Biochemist: The target is the protein-tyrosine-phosphatase MKP1 from Arabidopsis thaliana.

Its sequence: ECSKVADHIYVGGDAVAKDKSILKNNGITHILNCVGFICPEYFKSDFCYRSLWLQDSPSEDITSILYDVFDYFEDVREQSGRIFVHCCQGVSRSTSLVIAYLMWREGQSFDDAFQYVKSARGIADPNMGFACQLLQCQKRVHA

The starting antibody Fv: VH: EVQLVESGGGLVQPGRSLRLSCTASGFTFSGSWMDWVRQAPGKGLEWVAEIRNKKAMYKTWYADSVKGRFTISRDDSKSIVYLQMNSLRTEDTALYYCARLFYHEWYMDVWGKGTTVTVSS VL: DIQMTQSPSSVSASVGDRVTITCRASQDVTSYLNWYQQKPGKAPKLLIYYASNLQSGVPSRFSGSGSGTDFTLTISSLQPEDFASYFCQQGYQTPLTFGGGTKVEME

Structure prediction before any mutation:
Amino acid sequence: ECSKVADHIYVGGDAVAKDKSILKNNGITHILNCVGFICPEYFKSDFCYRSLWLQDSPSEDITSILYDVFDYFEDVREQSGRIFVHCCQGVSRSTSLVIAYLMWREGQSFDDAFQYVKSARGIADPNMGFACQLLQCQKRVHA
Amino acid sequence: EVQLVESGGGLVQPGRSLRLSCTASGFTFSGSWMDWVRQAPGKGLEWVAEIRNKKAMYKTWYADSVKGRFTISRDDSKSIVYLQMNSLRTEDTALYYCARLFYHEWYMDVWGKGTTVTVSS
Amino acid sequence: DIQMTQSPSSVSASVGDRVTITCRASQDVTSYLNWYQQKPGKAPKLLIYYASNLQSGVPSRFSGSGSGTDFTLTISSLQPEDFASYFCQQGYQTPLTFGGGTKVEME
Repeated sequence: ECSKVADHIYVGGDAVAKDKSILKNNGITHILNCVGFICPEYFKSDFCYRSLWLQDSPSEDITSILYDVFDYFEDVREQSGRIFVHCCQGVSRSTSLVIAYLMWREGQSFDDAFQYVKSARGIADPNMGFACQLLQCQKRVHA
Repeated sequence: EVQLVESGGGLVQPGRSLRLSCTASGFTFSGSWMDWVRQAPGKGLEWVAEIRNKKAMYKTWYADSVKGRFTISRDDSKSIVYLQMNSLRTEDTALYYCARLFYHEWYMDVWGKGTTVTVSS
Repeated sequence: DIQMTQSPSSVSASVGDRVTITCRASQDVTSYLNWYQQKPGKAPKLLIYYASNLQSGVPSRFSGSGSGTDFTLTISSLQPEDFASYFCQQGYQTPLTFGGGTKVEME
């Protein structure tokens, strides 16, 4: 399922990532692939891709890449584009990045950003390590 | 006024090379995706090549009929798109248009008047 | 590659007539279908994008409809300046492809 979780941001899993019709019907222009060595860039010429290499593991460090991800989300927004962010199931990795963006962009607490994303995508469930990392960096991204 | 002006067309022999230029004005060229489309005499339109903007890493795409022979490039400081055409064939004979592509719906909203390329022995 | 088939290849019509042009894609293109007008010696001009959206400055007598594989361009009341060729173009995938055109001629 392809979920709109913010004004220009959509989230889903691999099943949506490989369905060009769903992506086109949602007006997707850019794709952020969180799982680059698991999922290929299915439609290289038809969308603008960025790939990341994130494990769904509590020990995976997501804080080191957050500002690069924020810059990319902002670049897409400034171009009036729509970005589809995906991992395998659209549960942990992709939703964690969107939660972080809302914390930074909107000044929301982790809890508020998580509830906002979860209201749009009910299966959103960052792993405990990602949740802890976002809580720990909350003050820094609000600066 | 938004405008695209092509130049560099002419008569060339098969196997030779030609470089087309397209000068843009009246819009933010560096943020746009740019395409070449050709129209053979009395024929329909054929998409040839596309170059994307800096944020899309200047990626380029080509029709199979020209892949390996044509190279699209751009100079954002001069607002110019180029089409380098090598190993020209008689079937490359056409009017070549430069067009601005809007990548949300993949339409071409601005076209130049075209420049004619004739490949003949 | 997606083949675009237009029909008819030409139509003779009079000012005031309703003209309908069809475009069929060889596979589903969703609503990524655009229409262009081309007069002799001139570049194509965008009329309709995303199946049914009218480009700025295009008269309201032009309309587009359809989705998937079957699309229609309609001119509700033909005007003298509408005698031209019309092309559809799919934007669903690269390479972008155009229909063969429909020439609208004075009867």

Every structure and binding effect here is a computational prediction, not a measurement.

Numbering each chain sequentially, what do heavy K55S and H104L do together?

Structural biologist: Heavy Lys55 forms a salt bridge with target Asp75, while heavy His104 rests against target Thr29 and Ser80 and hydrogen-bonds to the backbone of Gln79 and Ser80. The mutant shows a large predicted loss and cannot be placed reliably. Neither new side chain can reproduce those polar interactions, so either substitution could be responsible.

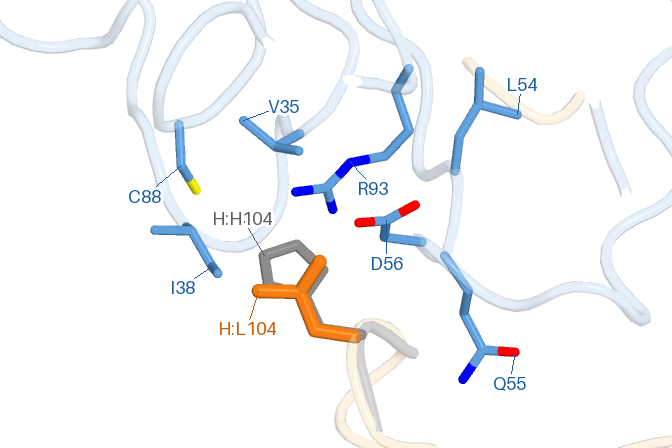
Heavy H104L near target Asp56, Cys88 and Arg93, with the parent overlaid on the mutant's pose, the old side chain gray, the new one orange and target residues blue. Only one of the repeated predictions is pictured each time, with dashes for its possible hydrogen bonds; the description keeps to bonds found in a majority of the models.

Biochemist: What about heavy K55R with M57Y?

Structural biologist: Heavy Lys55 has its salt bridge, and heavy Met57 makes no consistent contact. The predicted effect is positive, so this becomes the parent sequence. Heavy Arg55 pairs with target Asp75 and Glu78 and lies against Gln79, while heavy Tyr57 meets target Arg50 with a hydrogen bond. Arginine's broader charged group and tyrosine's hydroxyl may both help.

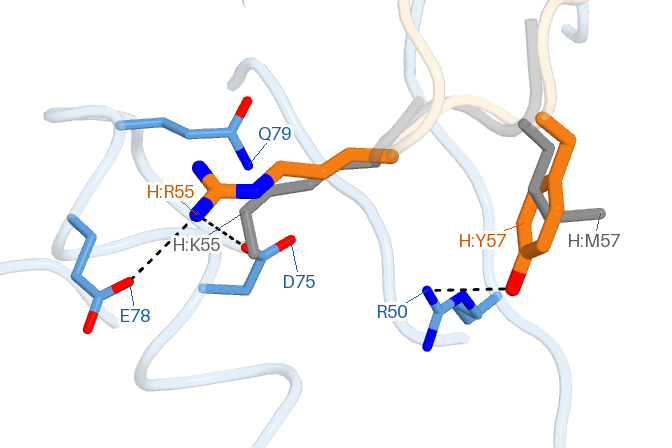
Heavy K55R and M57Y with target Arg50, Asp75, Glu78 and Gln79.

Biochemist: How does heavy W106R fare?

Structural biologist: Heavy Trp106, in CDR-H3, lies against target Asp46. This mutant is a far poorer predicted binder, with no dependable binding position. Although arginine could pair with aspartate, the site probably needs the shape of the broad indole ring.

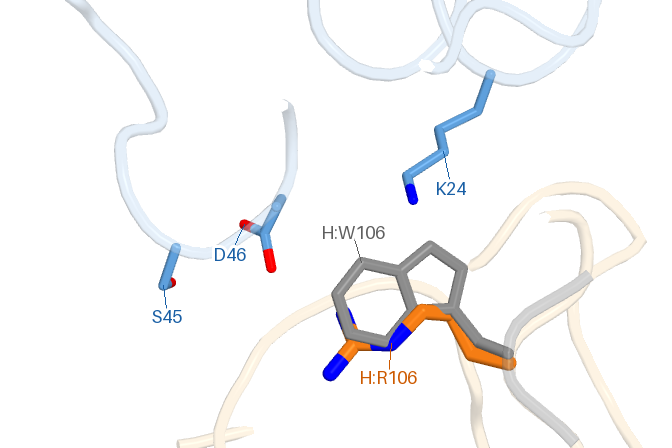
Heavy W106R with target Lys24, Ser45 and Asp46.

Biochemist: And light Y32R?

Structural biologist: Light Tyr32, in CDR-L1, leans on target Lys24 and hydrogen-bonds to its backbone. The predicted effect is strongly negative, and the new contacts are uncertain. Placing a positive charge beside that lysine plausibly causes repulsion.

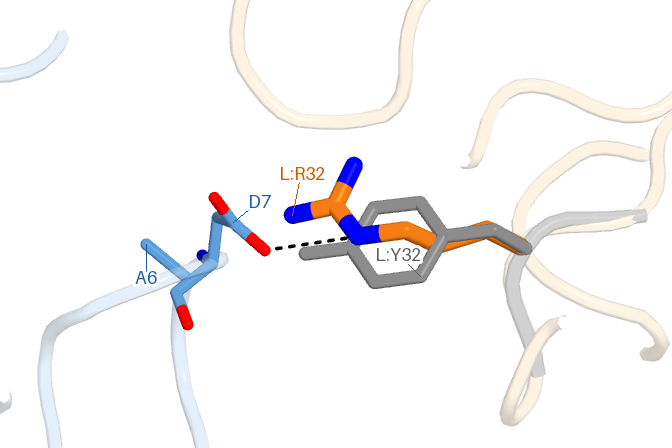
Light Y32R near target Ala6 and Asp7, with the parent overlaid on the mutant's pose.

Biochemist: What happens with light Q93N?

Structural biologist: Light Gln93, in CDR-L3, touches and hydrogen-bonds to target Lys20. The substitution brings a predicted loss. Asparagine keeps that bond, but neighbouring light Tyr92 loses a backbone hydrogen bond to target Lys24, perhaps because the loop adjusts around the shorter amide.

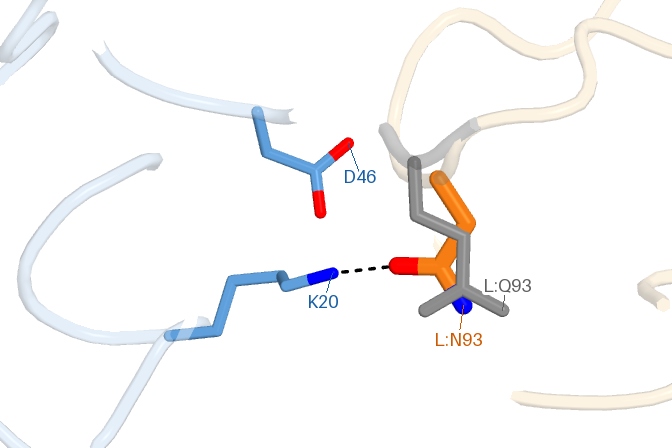
Light Q93N with target Lys20 and Asp46.

Biochemist: Suppose heavy R55K is combined with light T30D?

Structural biologist: Heavy Arg55 engages target Asp75, Glu78 and Gln79, and light Thr30 sits against target Ser21 and Asn25. The predicted loss is large, leaving no trustworthy arrangement. Lysine may span the acidic pair less well, and aspartate may be costly to bury against neutral residues, but the effects cannot be separated.

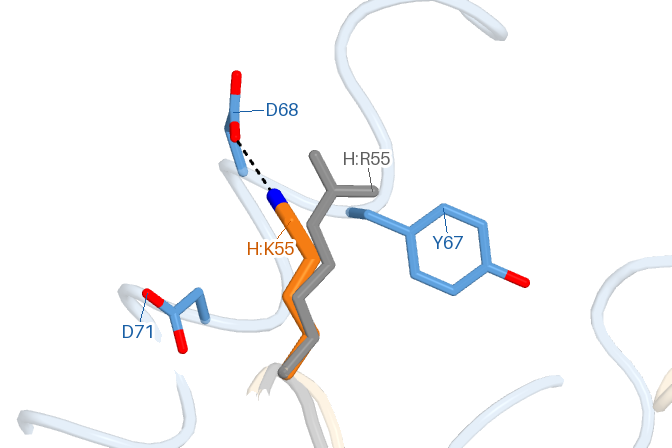
Heavy R55K near target Tyr67, Asp68 and Asp71, with the parent overlaid on the mutant's pose.

Biochemist: What does light Q93A do?

Structural biologist: It removes the amide that bonds to target Lys20. Predicted binding is essentially unchanged, and the parent sequence stays. Alanine only grazes target Lys20 and Asp46, light Tyr92 loses some contacts, and heavy Tyr57 loses its bond to target Arg50. The glutamine seems dispensable, though the contacts don't explain why those other losses cost so little.

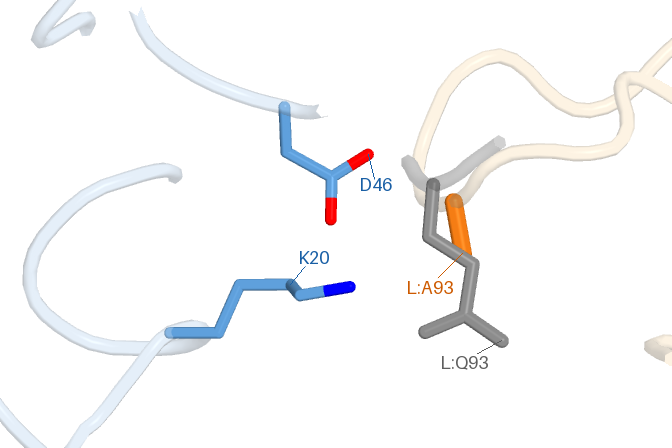
Light Q93A with target Lys20 and Asp46.

Biochemist: And light Q93S?

Structural biologist: Again the glutamine against target Lys20 is replaced. This is a better predicted binder and becomes the parent sequence. Serine keeps the hydrogen bond, and light Thr94 gains one to target Ser45. A compact hydroxyl may hold the lysine while letting the loop settle more comfortably than either amide does.

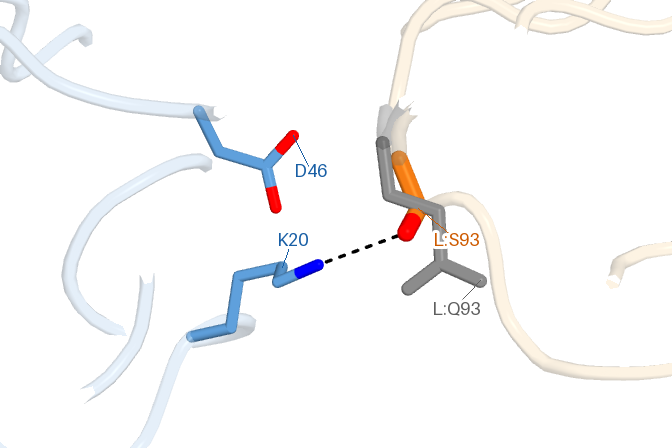
Light Q93S with target Lys20 and Asp46.

Biochemist: How about its neighbours, with light Y92E and T94Q?

Structural biologist: Light Tyr92 covers target Lys20, Ser21 and Lys24 and bonds to the Ser21 backbone; light Thr94 hydrogen-bonds to target Ser45 and Asp46. Together the substitutions give a large predicted loss, with no reliable fit. Removing both the ring and the small hydroxyl side chain may loosen CDR-L3 from both helical patches.

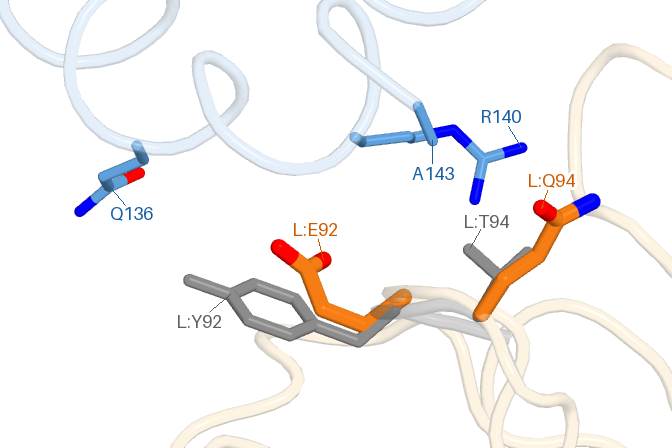
Light Y92E and T94Q near target Gln136, Arg140 and Ala143, with the parent overlaid on the mutant's pose.

Biochemist: What comes of heavy A56R with light D28S?

Structural biologist: Heavy Ala56, in CDR-H2, has no persistent contact, and light Asp28 just brushes target Ser21. The predicted effect is strongly negative, and the antibody's placement is unresolved. The old contacts don't explain this. Both substitutions make the antibody more positive, which might suit this lysine-bearing surface poorly.

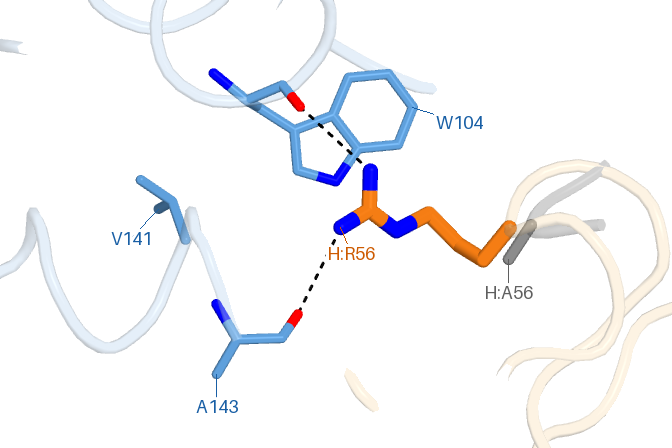
Heavy A56R near target Trp104, Val141 and Ala143, with the parent overlaid on the mutant's pose.

Biochemist: And heavy A56Q with light Y92V?

Structural biologist: Heavy Ala56 lacks a regular partner, whereas light Tyr92 lies across target Lys20, Ser21 and Lys24. The mutant is a much poorer predicted binder, without a credible docking position. Valine probably cannot cover the helix as tyrosine does, although the glutamine may also contribute.

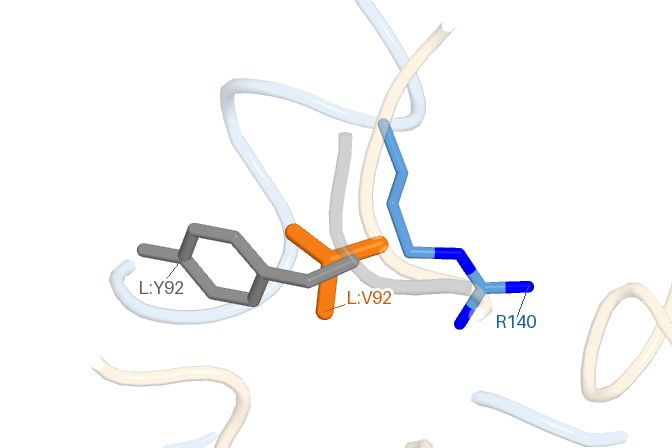
Light Y92V near target Arg140, with the parent overlaid on the mutant's pose.

Biochemist: What about heavy A56E with K59Y?

Structural biologist: Neither heavy Ala56 nor Lys59 consistently touches the target. Here there is a large predicted gain, and both substitutions enter the parent sequence. Heavy Glu56 rests on target Cys48, and heavy Tyr59 lies against target Lys44 and hydrogen-bonds to it. Heavy Arg52 adds bonds to the target backbone at Lys44 and Phe47, and heavy Tyr103 reaches target Cys48. The salt bridge to target Glu78 goes, as do hydrogen bonds from light Tyr32 and Thr94. Replacing a lysine near target Lys44 may relieve repulsion and seat CDR-H2 more closely, but neither substitution is tested alone.

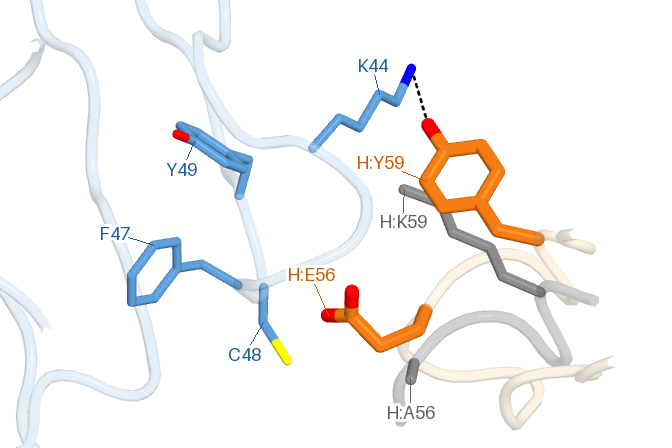
Heavy A56E and K59Y with target Lys44, Phe47, Cys48 and Tyr49.

Biochemist: How does light Y32E compare with that parent sequence?

Structural biologist: Light Tyr32 now simply rests against target Lys24. The predicted effect is slightly negative. Glutamate keeps that contact and adds a salt bridge, while target Ser21 trades packing with light Tyr92 for light Thr30. The complementary charge may nearly compensate for the ring, consistent with arginine faring so much worse here.

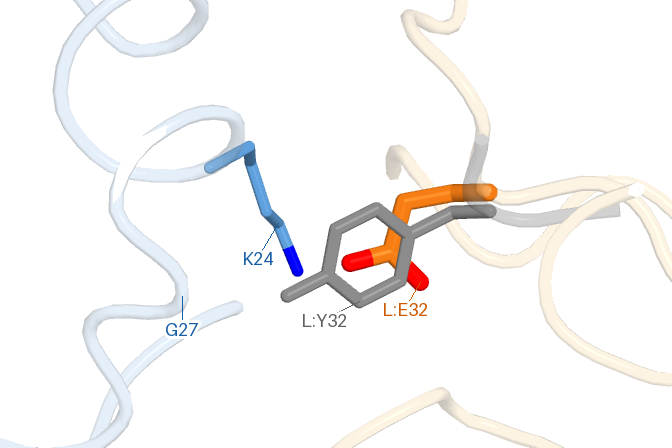
Light Y32E with target Lys24 and Gly27.

Biochemist: And light T94Q alone?

Structural biologist: Light Thr94 touches target Ser45, bonds to its backbone, and holds target Asp46 through both side chain and backbone. There is a slight predicted loss. Glutamine retains the Ser45 packing and the backbone bond to Asp46 but drops the other bonds, and heavy Arg52 and Tyr59 lose theirs to target Lys44. Threonine's short reach seems to fit better. This mild result suggests that light Y92E drives much of the earlier paired loss, though the parent sequence differs.

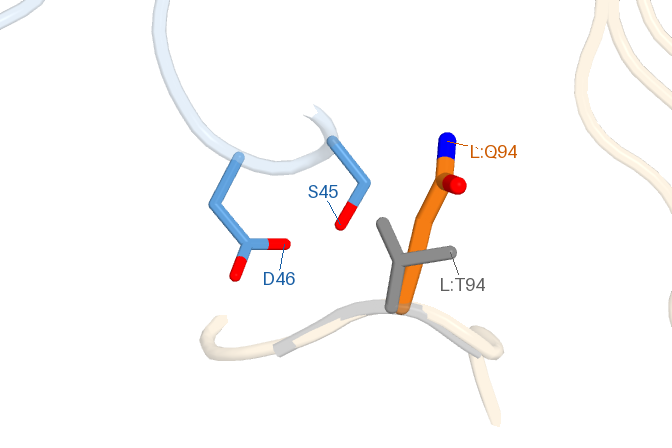
Light T94Q with target Ser45 and Asp46.

Biochemist: Which sequence comes out best overall?

Structural biologist: The one carrying heavy K55R, A56E, M57Y and K59Y with light Q93S. It is a far better predicted binder than the start, and its interface is modelled with confidence.

Its sequence: VH: EVQLVESGGGLVQPGRSLRLSCTASGFTFSGSWMDWVRQAPGKGLEWVAEIRNKREYYYTWYADSVKGRFTISRDDSKSIVYLQMNSLRTEDTALYYCARLFYHEWYMDVWGKGTTVTVSS VL: DIQMTQSPSSVSASVGDRVTITCRASQDVTSYLNWYQQKPGKAPKLLIYYASNLQSGVPSRFSGSGSGTDFTLTISSLQPEDFASYFCQQGYSTPLTFGGGTKVEME

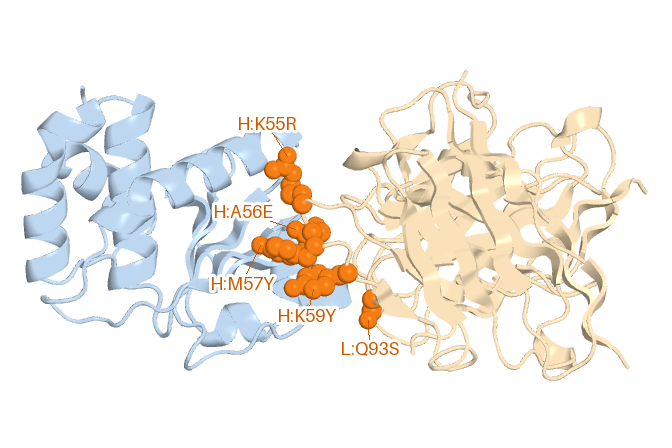
The whole final complex, with the target pale blue, the antibody pale orange and side chains that differ from the start as orange spheres.

Biochemist: So what does this target want from a binder?

Structural biologist: The predictions favor aromatic side chains against its lysines: light Tyr32 and Tyr92 on the target helix bearing Lys20 and Lys24, and heavy Tyr59 and Trp61 at target Lys44. Heavy Trp106 and the short, polar light Thr94 suit target Asp46, and serine does best at light 93.

In heavy CDR-H2, they favor Arg52 bonding to the target backbone, plus the pairs Arg55 with Tyr57 and Glu56 with Tyr59. Heavy Trp33, Tyr103 and His104 supply rings around target Cys48 and Thr29, though their individual importance is untested.

They argue against arginine at light 32 or heavy 106 and asparagine at light 93. On the weaker evidence of paired substitutions, they also discourage replacing light Tyr92 or heavy His104, introducing aspartate at light 30, or adding positive charge at heavy 56.